# Fitting an antibody to a charged face of a DUF2845 protein

Charged side chains give up favorable contacts with water when an interface buries them, so a binder has to offer something in return. The site studied here, on a DUF2845 domain-containing protein from Pseudolysobacter antarcticus, mixes acidic, basic and nonpolar residues at close quarters. The binder is an antibody Fv.

Target: MFTLSSAALADSIRIGNHLIATGDSAGHVIDLVGKPDRKSHAAKKKGETSGERWEYNRDHKTIVVTIRDGLVTTINQHAN

Starting binder: VH: QVQLQETGGGLVQPGASMKLSCKASGFSLTDYNIYWVRQRPGQGLEWVAWISHLTGDTDYNDKVKGRATITRDTSSNTAYLQMSSLTSEDTAVYYCARRGSNDVYWGQGTTVTVSS VL: DIVLTQTPLTLPVSPGQRATISCRASQSLLEYGYSDLQWYQQKPGQPPKLLVYWATKLESGVPARFSGSGSGTDFTLTIHPVEPEDFATYFCQQDDYNRYTFGGGTKLEIK

All structures and binding effects here are computed, not measured. Numbering is sequential along each chain. Binder residues are marked HC (heavy chain) or LC (light chain), and unmarked residues belong to the target. Each design is built on and compared with the template, the best design so far.

## 1. LC D36Y and LC N98Y

Problem: Suppose LC D36Y and LC N98Y are introduced. What happens to binding?

Solution: It is predicted to weaken sharply. In the template, LC D36 forms salt bridges with K35 and K39, while LC N98 hydrogen-bonds to the K39 backbone. The variant has no reliable pose, so lost charge pairing and crowding by the tyrosines are only plausible causes.

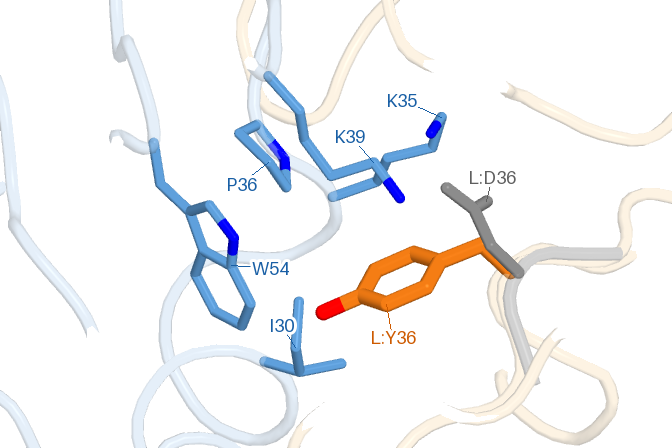
LC D36Y on the earlier design's pose near K35 and K39, with the old side chain gray, the new one orange and target residues blue. Throughout, dashed lines are the polar contacts of just the one model drawn; the text follows the consensus of the predictions, so the two can differ.

## 2. HC R99H and HC S101D

Problem: Is binding enhanced by HC R99H with HC S101D?

Solution: No, predicted binding is essentially unaltered. In CDR-H3, HC H99 avoids the arginine's like-charge approach to K35 but gives up its packing. HC D101 gains a salt bridge with R58 while losing hydrogen bonds, including one to the K35 backbone. These trades may cancel, and the template stays.

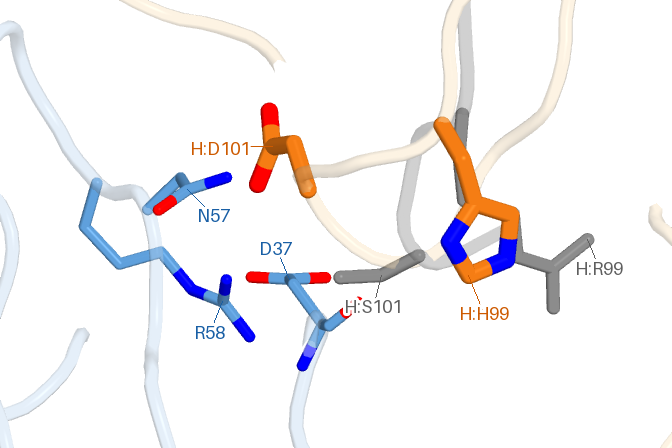
HC S101D and HC R99H near D37, N57 and R58, with the old binder laid onto the new pose.

## 3. LC Y53F and LC D95L

Problem: Is LC Y53F with LC D95L an upgrade?

Solution: No, a predicted downgrade. The framework residue LC F53 settles against K35, but leucine at LC 95 cannot keep the aspartate's salt bridge to that lysine. LC N98 also loses its hold on R38 and K39. Nonpolar contact seems a poor exchange for charge pairing here.

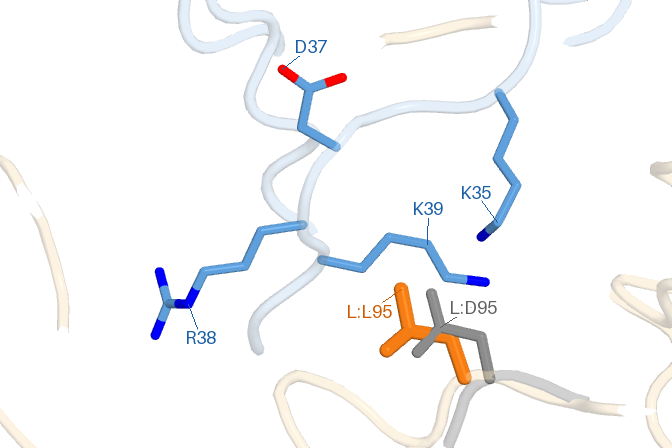
LC D95L beside K35, D37, R38 and K39.

## 4. HC S52N

Problem: If the binder carries HC S52N, does binding get stronger?

Solution: No, it is predicted to become much weaker. HC S52, in CDR-H2, only grazes R38, and the asparagine variant cannot be placed with confidence. The contacts do not explain so large an effect.

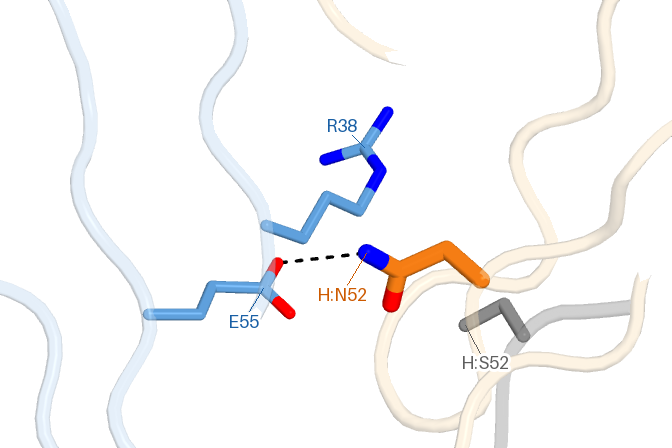
HC S52N near R38 and E55.

## 5. HC G100R

Problem: Does HC G100R help or harm binding?

Solution: Neither, really, by prediction. The glycine hardly reaches D37, whereas arginine lies against D37 and N57. It also brings positive charge near R58, and the hydrogen bonds from HC S101 to R58 and HC H53 to N57 disappear. Gains and losses appear to balance, leaving the template unchanged.

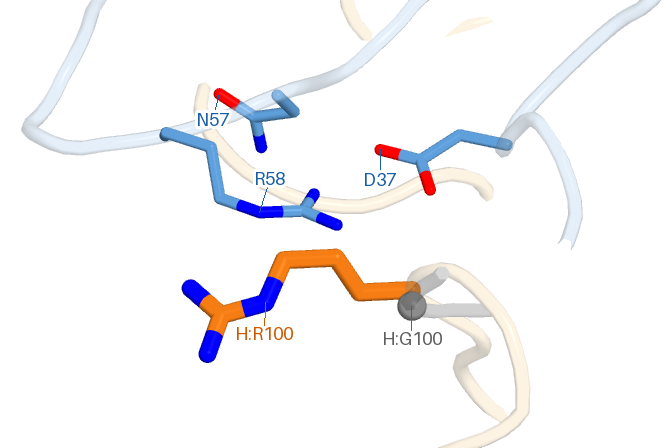
HC G100R beside D37, N57 and R58.

## 6. HC N33I and LC E59A

Problem: Suppose HC N33I and LC E59A are introduced. How does binding respond?

Solution: It likely improves, and this becomes the template. In CDR-H1, HC N33 only brushes the target, while isoleucine rests against R38, whose long aliphatic stem suits a nonpolar neighbor. HC D57 also gains a salt bridge with R38. LC 59 makes no lasting contact before or after, which points toward the isoleucine without isolating it.

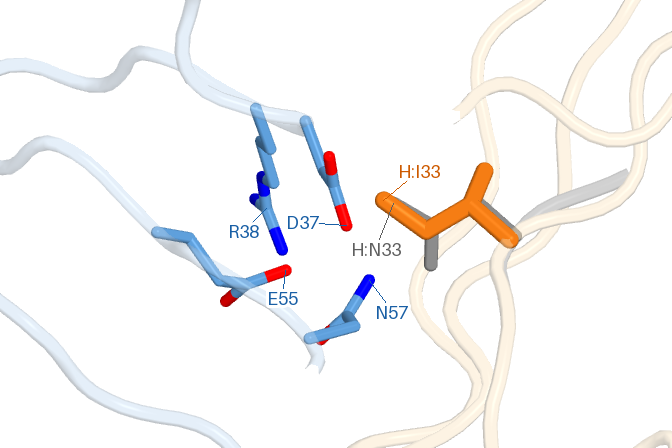
HC N33I near D37, R38, E55 and N57.

## 7. HC G100R

Problem: Is binding enhanced by HC G100R on the new template?

Solution: Yes, predicted binding is enhanced, and the substitution is kept. Arginine now lies along D37 and R58, despite sharing the latter's charge. HC I33 extends to D37, although HC D31 lets go of H60 and N80. The contrast with design 5 shows that a substitution's value can depend on the rest of the binder.

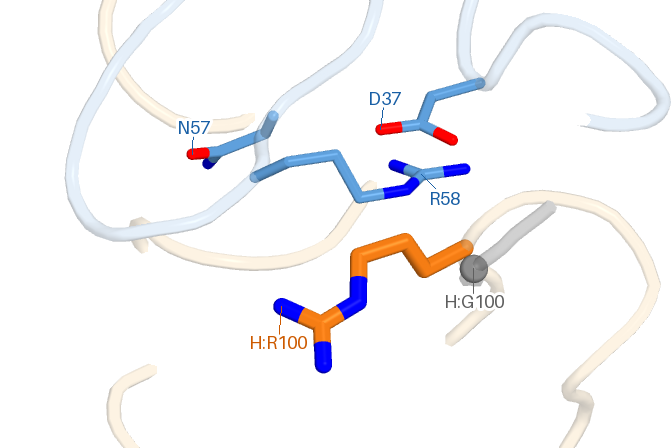
HC G100R with D37, N57 and R58.

## 8. HC I33N and HC R100Q

Problem: Is HC I33N with HC R100Q an upgrade?

Solution: No, a large predicted downgrade. HC Q100 still touches R58 and hydrogen-bonds to the N57 backbone, but no longer covers D37. HC N33 loses the isoleucine's close fit to D37 and R38. Looser packing over this strand may be responsible, though the two effects cannot be separated.

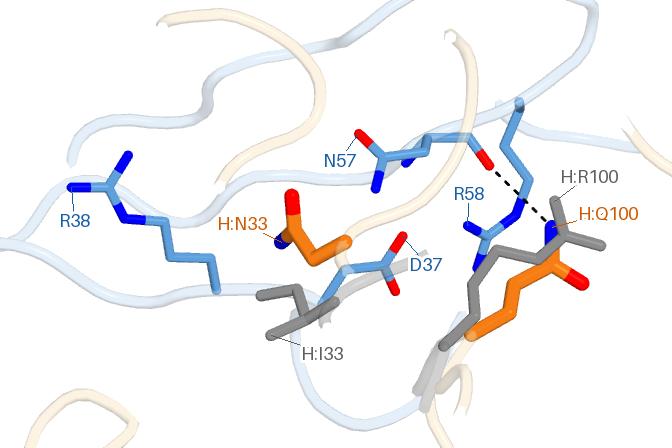
HC R100Q and HC I33N near D37, R38, N57 and R58.

## 9. HC S52N and HC T55S

Problem: If the binder carries HC S52N and HC T55S, does binding get stronger?

Solution: Yes, it is predicted to, and both join the template. Each old residue only grazes R38. Now HC N52 hydrogen-bonds to N57, HC S55 brushes N80, and HC D31 settles against N57 and R58. The asparagine fared very badly in design 4, so the smaller neighbor or the intervening substitutions may be what accommodates it.

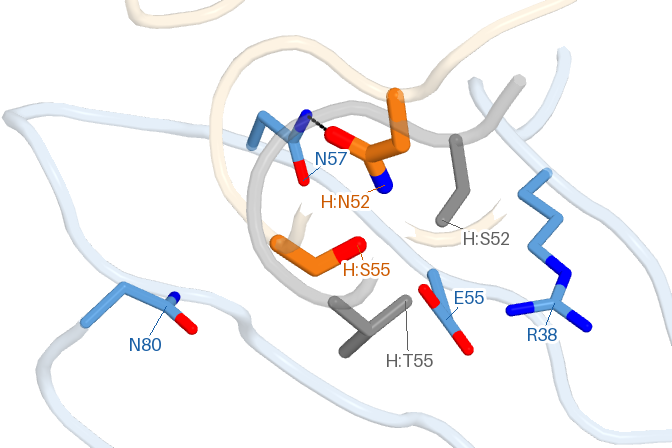
HC S52N and HC T55S near R38, E55, N57 and N80.

## 10. HC S55L and HC S101A

Problem: Does HC S55L with HC S101A help or harm?

Solution: It harms predicted binding considerably. HC L55 finds no lasting partner. HC A101 keeps its backbone hydrogen bond to D37 but loses the serine's bond to the K35 backbone, and CDR-H1 contacts with N57, R58 and H60 loosen. Design 2 lost that K35 bond without a net penalty, so it may not be the whole explanation.

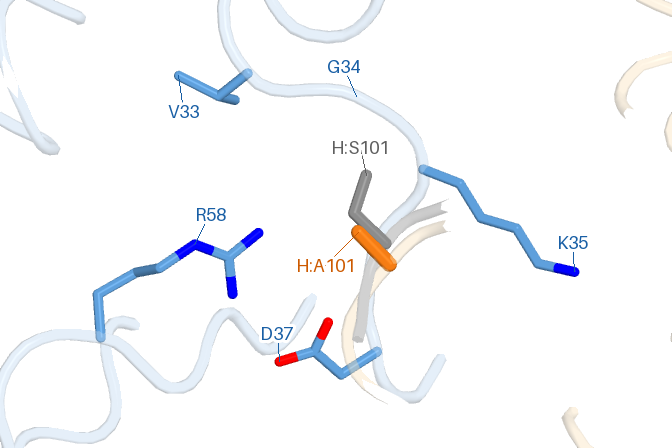
HC S101A near G34, K35, D37 and R58.

## 11. HC D57Y and LC Y32F

Problem: Suppose HC D57Y and LC Y32F are introduced. What happens to binding?

Solution: It probably weakens greatly. HC Y57 still touches R38 but cannot form the aspartate's salt bridge. LC F32 keeps I67 and G70 while exchanging A26 and W54 for E52. Either change could be costly, and removing the acid from beside E55 evidently does not compensate.

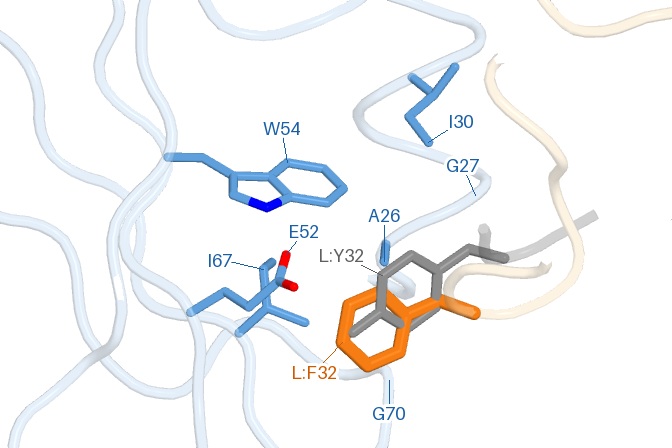
LC Y32F among A26, E52, W54, I67 and G70.

## 12. HC R100H and LC Y34L

Problem: Is binding enhanced by HC R100H with LC Y34L?

Solution: No, predicted binding is about the same, so the template stays. HC H100 keeps contact with R58, sheds the like-charge pairing, and hydrogen-bonds to R58 and the N57 backbone. LC L34 retains I30 but loses the tyrosine's hydrogen bond to D31. One substitution may offset the other.

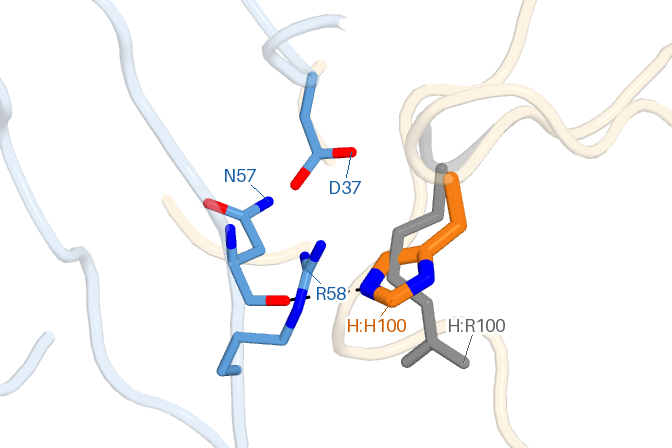
HC R100H beside D37, N57 and R58.

## 13. LC D36T and LC Y97W

Problem: Is LC D36T with LC Y97W an upgrade?

Solution: No, a steep predicted downgrade, with no dependable pose. Threonine cannot replace the salt bridge from LC D36 to K35. LC Y97 lies across K39, S40 and H41 and hydrogen-bonds to E52, a fit the bulkier tryptophan may not reproduce.

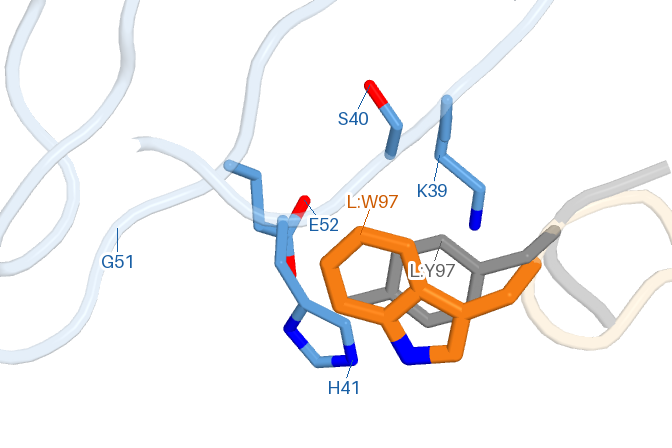
LC Y97W near K39, S40, H41 and E52.

## 14. HC L54E and LC D36E

Problem: If the binder carries HC L54E and LC D36E, does binding get stronger?

Solution: No, it is expected to weaken. LC E36 preserves the salt bridge with K35. HC L54 nestles among N57, H60, K61 and N80, whereas glutamate hydrogen-bonds to H60 and stays snug only against N80. HC N52 also loses its bond to N57. Reduced packing is a plausible cause, though the longer LC acid may contribute.

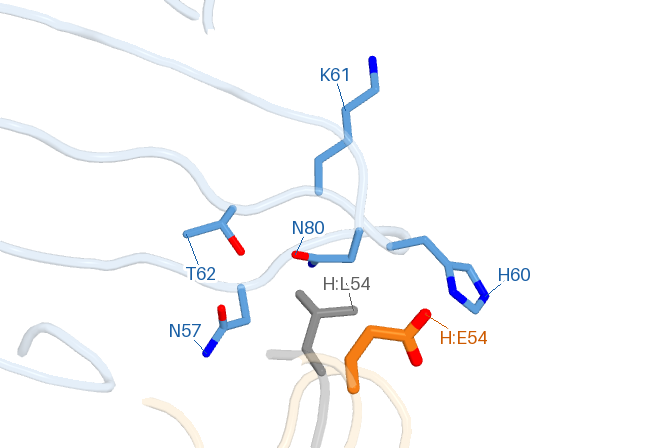
HC L54E among N57, H60, K61 and N80.

## 15. HC R100E

Problem: Does HC R100E help or harm?

Solution: It harms predicted binding severely. An acid might seem a natural partner for R58, yet glutamate makes only glancing contact with D37, N57 and R58, and HC D31 slips from N57 and R58. Repulsion from D37 may keep it from settling in.

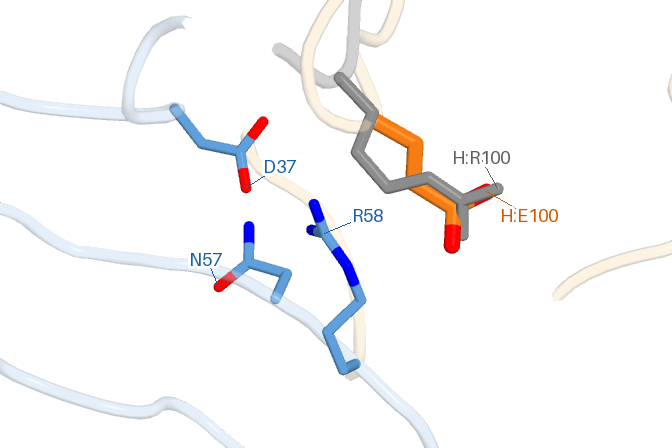
HC R100E near D37, N57 and R58.

## What this target wants

Design 9 is the best overall, carrying HC N33I, HC S52N, HC T55S, HC G100R and LC E59A. Its predicted binding is far better than the starting binder's, and its modelled interface is confident.

Final binder: VH: QVQLQETGGGLVQPGASMKLSCKASGFSLTDYIIYWVRQRPGQGLEWVAWINHLSGDTDYNDKVKGRATITRDTSSNTAYLQMSSLTSEDTAVYYCARRRSNDVYWGQGTTVTVSS VL: DIVLTQTPLTLPVSPGQRATISCRASQSLLEYGYSDLQWYQQKPGQPPKLLVYWATKLASGVPARFSGSGSGTDFTLTIHPVEPEDFATYFCQQDDYNRYTFGGGTKLEIK

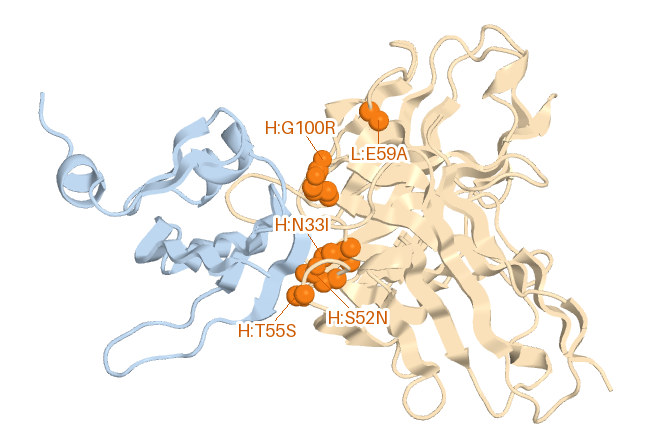
The final complex, with the target pale blue, the binder pale orange and side chains that differ from the start as orange spheres.

The predictions favor acidic partners for the basic residues between K35 and K39: LC D36 and LC D95 for K35, HC D57 for R38, and LC E31 for K39. They favor aliphatic packing from HC I33 over D37 and R38, and from HC L54 beside H60 and K61. Polar HC N52 reaches N57, with a small serine at HC 55, while HC S101 and LC N98 bond to the target's backbone. HC 100 suits arginine, or perhaps histidine, against R58. Tyrosines at LC 32 and LC 97 cover the patches around I67 and H41.

The predictions argue against an acid at HC 100 and against neutral replacements for the salt-bridging aspartates, although the latter were only tried alongside other substitutions. HC N52 and HC R100 are favored only in the right setting, as neither improves the starting binder alone.